# Mutating an antibody Fv against translation initiation factor 1b

The target is eukaryotic translation initiation factor 1b: MSTIQNLQSFDPFADATKGDDLLPAGTEDYIHIRIQQRNGRKTLTTVQGIADDYDKKKLVKAFKKKFACNGTVIEHPEYGEVIQLQGDQRKNICQFLLEVGIVKEEQLKVHGF

The starting Fv, numbered sequentially along each chain: VH: QVQLVQSGAEVKKPGSSVKVSCKASGGTLRESKVSWVRQAPGQGLEWMGWILQIIDNANYAQKFQGRVIITADESSNTAYMELNSLKSEDTAVYYCAKMIAIRDYDSGEYLGPVLGIWGQGTMVTVSS VL: DIVLTQTPLSLPVSLGDQASISCRSSQSLVDSLGNTYLHWYLQKPGQSPKLLIYKASNRFSGVPDRFSGSGSGTDFTLKISRVEAEDLGVYFCSQDINHDSYTFGAGTKLELK

Backbone model:
């Protein structure tokens, strides 16, 4: 997969009636980048699955500075530490992670395109 | 163009430590992985680890885990590799190498990362 | 761990000869998107390694077109169409399919007969 495709809409921030995660077995090996656009005007981007040996708080600090946005690390009951950024940062995050060598393109799954 | 200049040759006794520096000019090391690779006399190349300074993150080859410390100093644009508890088999030339992200000009595809920029090497000799 | 086996270990040539150097990997170096993570370096005597070929077949900037790389999966070849004196030295293949580490072949010394 040379680019991220919209194979299926995954929205982990959808209501509980879609609580079953459609992620196939072994998807924990991927970096998932999701957008949430809730009622109102707030857009959030989440980054899930970055390896534990990377410090997510320092990574968020770098993202906030480079993308001029707010951000934090949140604890998700199923996914562990998840990076949350204000705005639609999907393109910015993909470019950063690839350029600095944290991920390979095959490891990225971008949802909500 | 980024250039990497390493500290000079060192002679060390077994059990001691060495710290090799790698200073960049013509660009910053902050947003790039900087790897350390060594080469024993007459032998091949052996990767030791990298640092990615922008997130203050280092990763080490299992063989060197516990003996190597890789750091960087942004103000001096310099990366360091410290190898502890030296043994005679640690006699080698130690290189720093900067990762570059290559982009295909025609397609725009990211083709890196690769170890594209290397320092001149630092000979470390461990003998009694 | 992924082992790279280079053959031959020593390759005597005359200037103007075609040279061919093999690298075999213990595991596939091709990802699910078709990207190949096999690279070639030249180390001239007394010098640091210099990148020649990345991702099996792409020449790095400034590398003459007499150098070509080919192969996929586990078997890779570096060819020099007409050896010049400046091409003498040790050639290494390397791999980084697991994006946080590298391994290198033992090297092939290209030397005059």
């Amino acid at each position: 997969m040379s680019t991220i495709q919209n194979l299926q809409s995954f929205d982990p921030f959808a209501d509980a009636t879609k609580g079953d995660d459609l992620l196939p077995a072994g998807t924990e090996d991927y970096i998932h980048i999701r957008i949430q656009q809730r009622n109102g005007r707030k857009t959030l981007t989440t980054v899930q699955g970055i390896a534990d040996d990377y410090d997510k708080k320092k990574l968020v600090k770098a993202f906030k500075k480079k993308f001029a946005c707010n951000g934090t690390v949140i604890e998700h009951p199923e996914y562990g530490e998840v990076i949350q950024l204000q705005g639609d940062q999907r393109k910015n995050i993909c470019q950063f992670l690839l350029e600095v060598g944290i991920v390979k393109e095959e490891q990225l799954k971008v949802h909500g395109f | 163009q980024v250039q990497l200049v390493q500290s000079g040759a060192e002679v060390k006794k077994p059990g001691s430590s060495v710290k090799v520096s790698c200073k960049a000019s013509g660009g910053t090391l902050r947003e790039s992985k900087v790897s350390w690779v060594r080469q024993a006399p007459g032998q091949g190349l052996e990767w030791m680890g990298w640092i990615l300074q922008i997130i203050d993150n280092a990763n080490y080859a299992q063989k060197f885990q516990g003996r190597v410390i890789i750091t960087a100093d942004e103000s001096s644009n310099t990366a360091y590799m410290e190898l502890n508890s030296l043994k005679s088999e640690d006699t080698a030339v130690y290189y720093c190498a900067k990762m570059i992200a290559i982009r295909d000009y025609d397609s725009g595809e990211y083709l890196g990362p690769v170890l594209g920029i290397w320092g001149q090497g630092t000979m470390v000799t461990v003998s009694s | 761990d992924i082992v790279l086996t280079q053959t031959p270990l020593s390759l005597p040539v005359s200037l103007g000869d075609q040279a061919s150097i093999s690298c075999r990997s213990s595991q596939s170096l091709v990802d699910s998107l078709g990207n190949t993570y096999l690279h070639w370096y030249l180390q001239k005597p007394g010098q640091s390694p210099k990148l020649l070929i990345y991702k099996a077949s792409n020449r790095f900037s400034g590398v003459p077109d007499r150098f070509s790389g080919s192969g996929s999966g586990t078997d890779f070849t570096l060819k020099i169409s007409r050896v010049e004196a400046e091409d003498l030295g040790v050639y290494f293949c390397s791999q980084d399919i697991n994006h946080d580490s590298y391994t290198f072949g033992a090297g092939t010394k290209l030397e005059l007969k």

Every structure and binding outcome described here is a computational prediction, not a measurement.

## 1. VH D56S, VH Y110E and VL L33F

Placed in the parent sequence (the best design so far), VH D56S, VH Y110E and VL L33F shift predicted binding unfavorably. In the parent, VH Asp56 forms a salt bridge with target Lys58, VH Tyr110 rests against target Leu98, and VL Leu33 lies along target Glu105 and Glu106. Serine cannot keep that bridge, but the variant has no reliable pose, so the cause stays open.

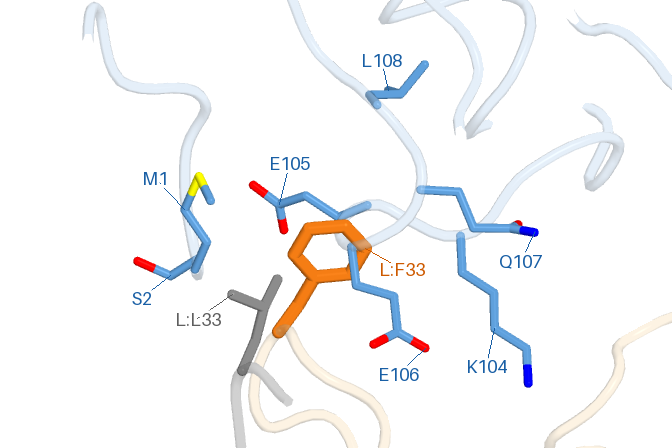
VL L33F overlaid on the parent's pose near target Glu105 and Glu106, with the old side chain gray, the new one orange and target residues blue. In every panel, a dashed line is a polar contact in that particular model; the text goes by what most predictions agree on, which may be fewer bonds.

## 2. VH D56E and VH Y110A

In this model, VH D56E with VH Y110A appears to leave the binder no better or worse at binding. In CDR-H2, VH Glu56 preserves the bridge to target Lys58. In CDR-H3, VH Ala110 gives up target Leu98, and VH Met99 loses target Val100. The tyrosine ring may be dispensable, unless the glutamate offsets its loss. The parent is kept.

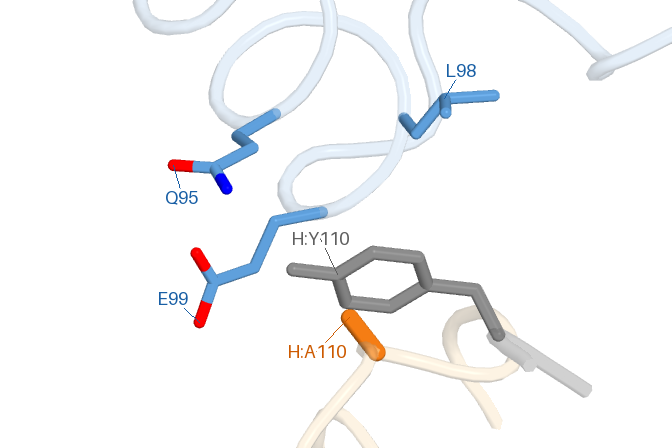
VH Y110A with target Gln95, Leu98 and Glu99.

## 3. VH D56E, VH N57A and VH L111T

With VH D56E, VH N57A and VH L111T in place, the binder is predicted to outperform the parent sequence. VH Glu56 again pairs with target Lys58, VH Ala57 drops the asparagine's contact with target Tyr54, and VH position 111 makes no lasting contact before or after. VH Arg30 is no longer close to target Lys65, which may ease repulsion. No mutation is isolated, and all three carry forward.

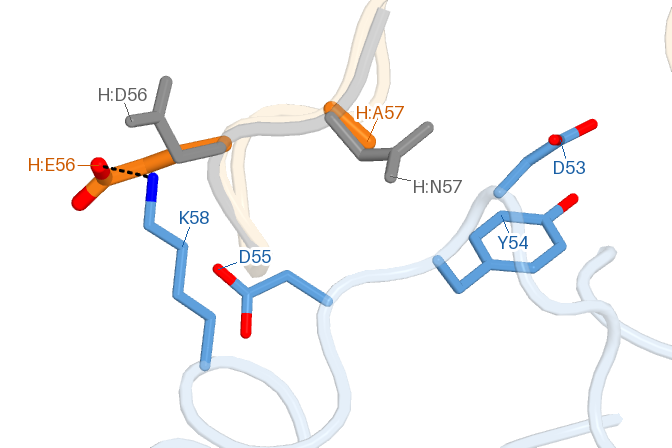
VH D56E and N57A with target Asp53, Tyr54 and Lys58.

## 4. VH E31W and VL N35Q

Carrying VH E31W and VL N35Q, the binder is expected to bind far worse than the parent sequence. Tryptophan removes the CDR-H1 salt bridge from VH Glu31 to target Lys66, while glutamine lengthens VL Asn35, which touches target Glu106. The lost charge pair is a plausible cause, though the variant's placement is too uncertain to confirm it.

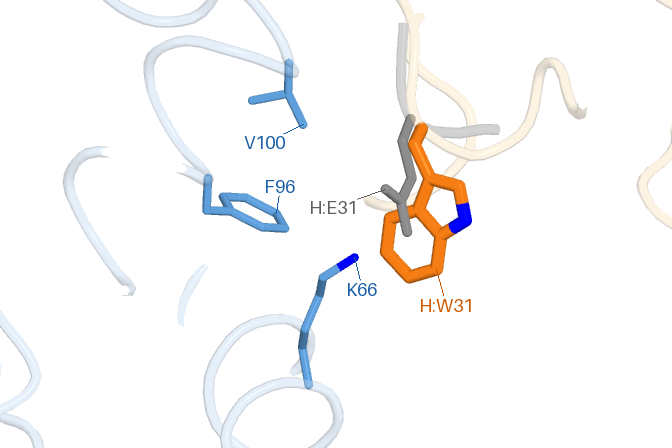
VH E31W overlaid on the parent's pose near target Lys66, Phe96 and Val100.

## 5. VL S32K, L33F and N35L

The VL S32K, L33F and N35L variant loses predicted affinity. Yet this CDR-L1 gains contacts: VL Lys32 forms a new salt bridge with target Asp29, VL Phe33 adds target Gln107 to Tyr30 and Glu106, and VL Leu35 stays against target Glu106. Greasier side chains may suit this acidic surface poorly, and VH Arg30 is again near target Lys65. Extra contacts need not mean a better design.

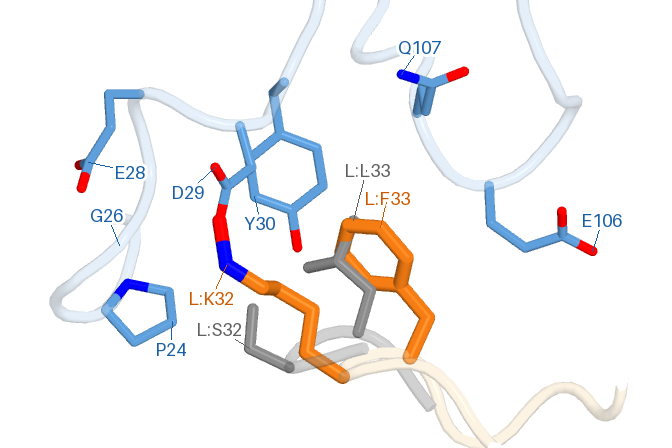
VL L33F and S32K with target Asp29, Tyr30, Glu106 and Gln107.

## 6. VH I55T and VH Y110R

As a result of VH I55T and VH Y110R, much of the computed affinity is lost. The parent's VH Ile55 nestles among target Tyr54, Leu59 and Ile102, a hydrophobic patch that the smaller, polar threonine probably fills poorly. Arginine replaces VH Tyr110, which touches target Leu98 and Glu105 and hydrogen-bonds to the Leu98 backbone. The model finds no dependable arrangement, and either mutation could be responsible.

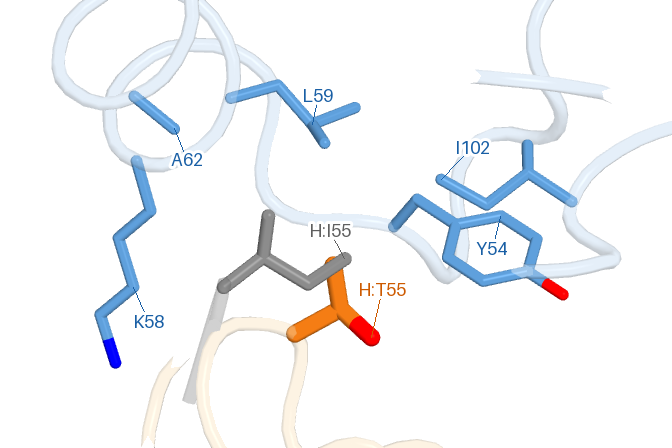
VH I55T with target Tyr54, Leu59 and Ile102.

## 7. VH L52Y, VH E56S and VL D31K

Introducing VH L52Y, VH E56S and VL D31K shifts modelled binding very unfavorably. Tyrosine may be too bulky where VH Leu52 meets target Val100 and Ile102, and serine again removes the charge facing target Lys58. VL Asp31 has no persistent contact in this parent. With the pose unresolved, these explanations remain tentative.

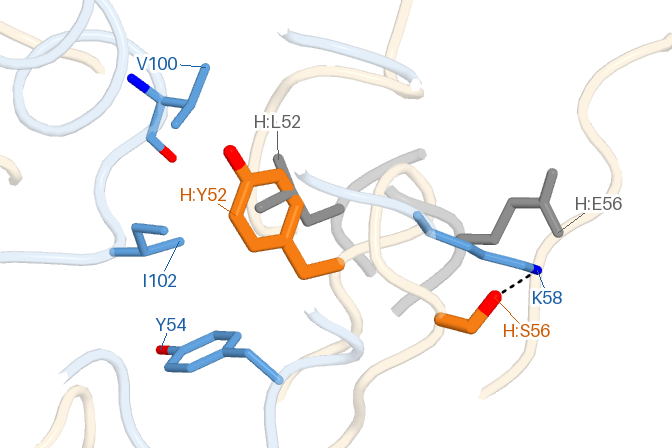
VH L52Y and E56S with target Lys58, Val100 and Ile102.

## 8. VH W50V and VL L33Y

In this model, VH W50V with VL L33Y appears to leave the binder much worse at binding. VH Trp50 only grazes target Tyr54, and VL Leu33 sits against target Tyr30 and Glu106. No trustworthy pose emerges, and those contacts hardly explain so large a drop. The tryptophan may support the neighboring loops, or an aromatic ring may fit badly at VL position 33.

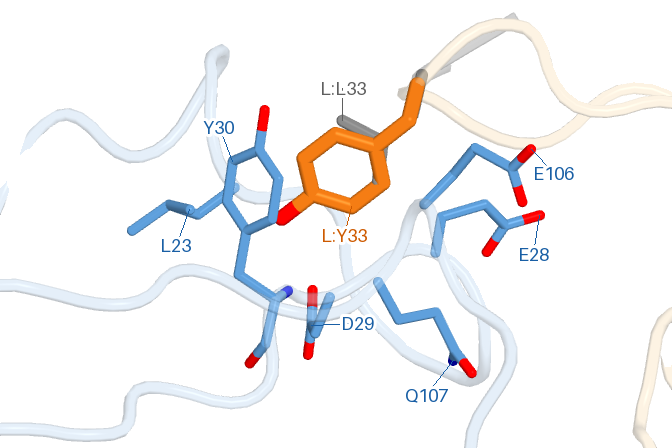
VL L33Y overlaid on the parent's pose near target Tyr30 and Glu106.

## 9. VH A57T and VH Y105S

With VH A57T and VH Y105S in place, the binder underperforms the parent sequence in prediction. Neither original residue holds a target contact. VH Thr57 now brushes target Asp53, while VH Ser105 remains unengaged, so the contacts do not account for the decline.

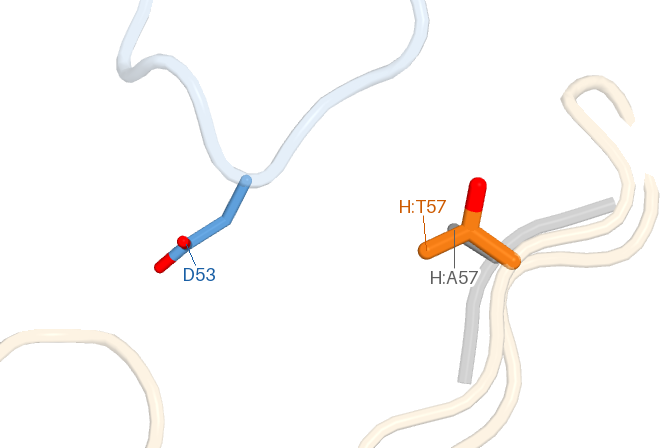
VH A57T with target Asp53.

## 10. VH A58I and VL H99P

Carrying VH A58I and VL H99P, the binder is predicted to bind far better than the parent sequence. In CDR-L3, VL His99 only skims target Ala51, Tyr54 and Lys104, whereas VL Pro99 settles against target Ile102 and Lys104. Its nonpolar ring suits these carbon-rich side chains and may stiffen the loop. VH position 58 makes no stable contact as either residue, but could help indirectly. Both mutations enter the parent.

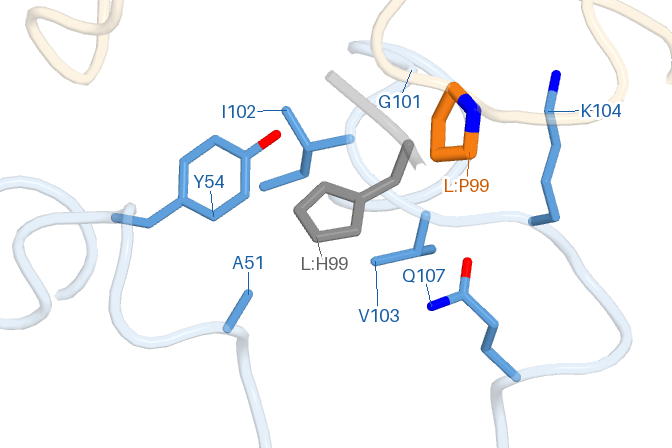
VL H99P with target Tyr54, Ile102 and Lys104.

## 11. VH K33R and VH E56D

The VH K33R and E56D variant suffers a large loss of predicted affinity and cannot be placed with confidence. Both mutations conserve charge. VH Lys33 hydrogen-bonds to the backbone of target Gly101, a close approach that arginine's broader tip may not manage. Aspartate at VH position 56 bridges to target Lys58 in the starting design, so suspicion falls more on the arginine, although the shorter acid could matter in this parent.

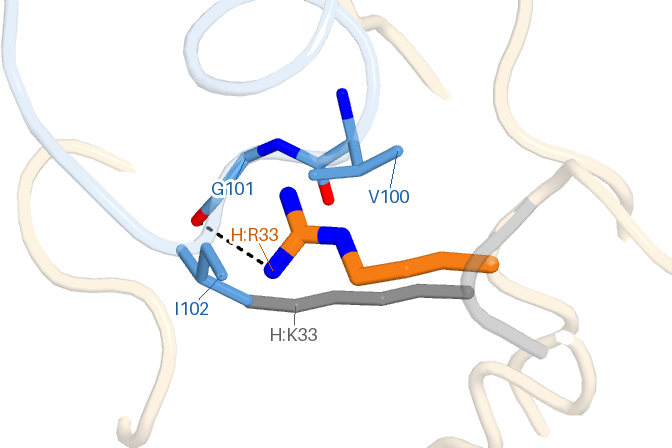
VH K33R with target Val100, Gly101 and Ile102.

## 12. VH Y110V and VH P113T

As a result of VH Y110V and VH P113T, predicted affinity is gained. VH Val110 keeps the tyrosine's contacts with target Leu98 and Glu99 and adds a backbone hydrogen bond to target Gln95. VH Thr113 trades proline's packing against target Gly101 for light touches in that area.

Elsewhere, VH Met99 gains target Val100 and Gly101, and VH Trp50 gains target Tyr54. VH Ala101 loses target Glu99, while VH Glu109 is no longer near the like charge of target Glu105. The pair seems to reseat CDR-H3, and both mutations carry forward.

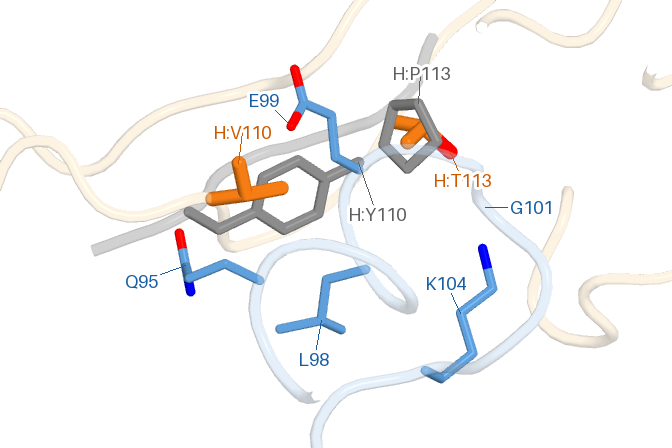
VH Y110V and P113T with target Gln95, Leu98, Glu99 and Gly101.

## 13. VH I55R and VL D96Q

Placed in the parent sequence, VH I55R and VL D96Q shift computed binding sharply for the worse. Arginine brings charge to where VH Ile55 contacts target Tyr54, Leu59, Phe96 and Ile102. Neutral glutamine cannot keep the salt bridge from VL Asp96 to target Lys104. Either could be costly, and the model offers no credible pose to separate them.

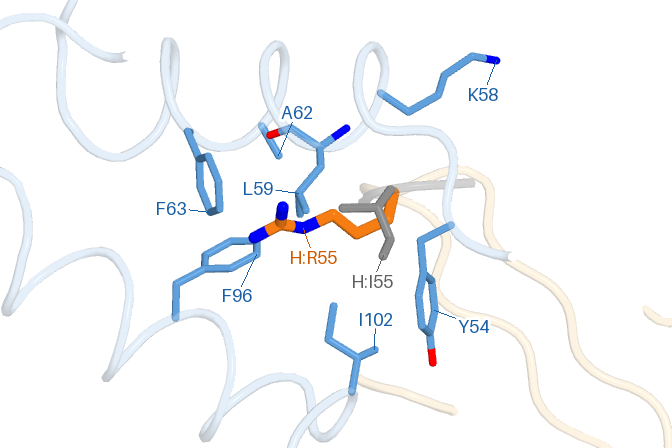
VH I55R overlaid on the parent's pose near target Tyr54, Leu59, Phe96 and Ile102.

## 14. VH I54V and VL N98T

In this model, VH I54V with VL N98T appears to leave binding about the same. VH Val54, one carbon shorter, loosens the contact with target Ala62 and Phe96, and VL Thr98 grazes target Lys104 as the asparagine does. VH Met99 loses target Val100 and Gly101, while VH Thr113 gains target Glu99. The parent is kept.

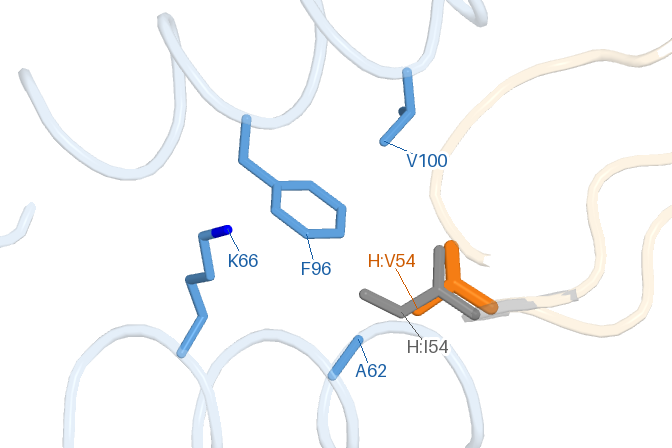
VH I54V with target Ala62, Phe96 and Val100.

## What the predictions favor

Variant 12 is the best overall, with predicted binding far better than at the start. It carries VH D56E, N57A, A58I, Y110V, L111T and P113T, plus VL H99P.

Its sequence is: VH: QVQLVQSGAEVKKPGSSVKVSCKASGGTLRESKVSWVRQAPGQGLEWMGWILQIIEAINYAQKFQGRVIITADESSNTAYMELNSLKSEDTAVYYCAKMIAIRDYDSGEVTGTVLGIWGQGTMVTVSS VL: DIVLTQTPLSLPVSLGDQASISCRSSQSLVDSLGNTYLHWYLQKPGQSPKLLIYKASNRFSGVPDRFSGSGSGTDFTLKISRVEAEDLGVYFCSQDINPDSYTFGAGTKLELK

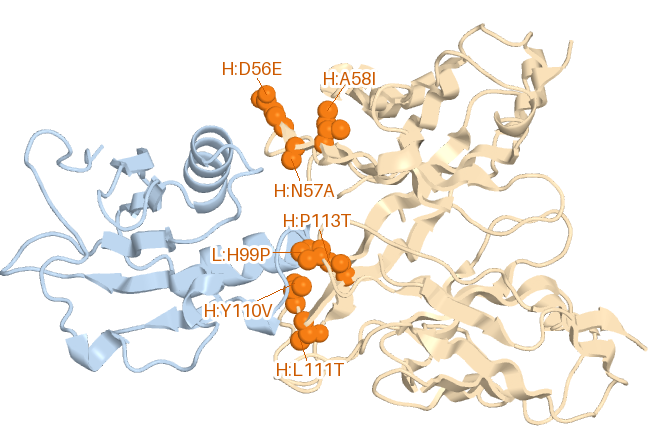
The final complex, with the target pale blue, the binder pale orange and side chains that differ from the start as orange spheres.

Because mutations always come in groups, preferences at single positions are inferences. The predictions favor aliphatic side chains against the target's hydrophobic patch of Tyr54, Leu59, Ala62, Phe96, Val100 and Ile102. VH Leu52, Ile54 and Ile55 cover it, with valine apparently tolerated at VH position 54. VH Trp50 and Met99 add packing, as do compact VH Val110 at target Leu98 and VL Pro99 at target Ile102 to Lys104.

Around this patch, they favor acids facing the target's lysines: VH Glu31 to Lys66, VH Glu56 to Lys58, VH Glu109 to Lys91 and VL Asp96 to Lys104. VH Arg103 pairs with target Glu99, VH Lys33 reaches the target Gly101 backbone, and VL Ser32 and Asn35 hydrogen-bond to target Glu106 and Glu105, respectively.

The predictions disfavor variants that put polar or charged residues at VH position 55, enlarge VH Leu52 or Lys33, shrink VH Trp50, place an aromatic at VL position 33, or remove an acid paired with a target lysine.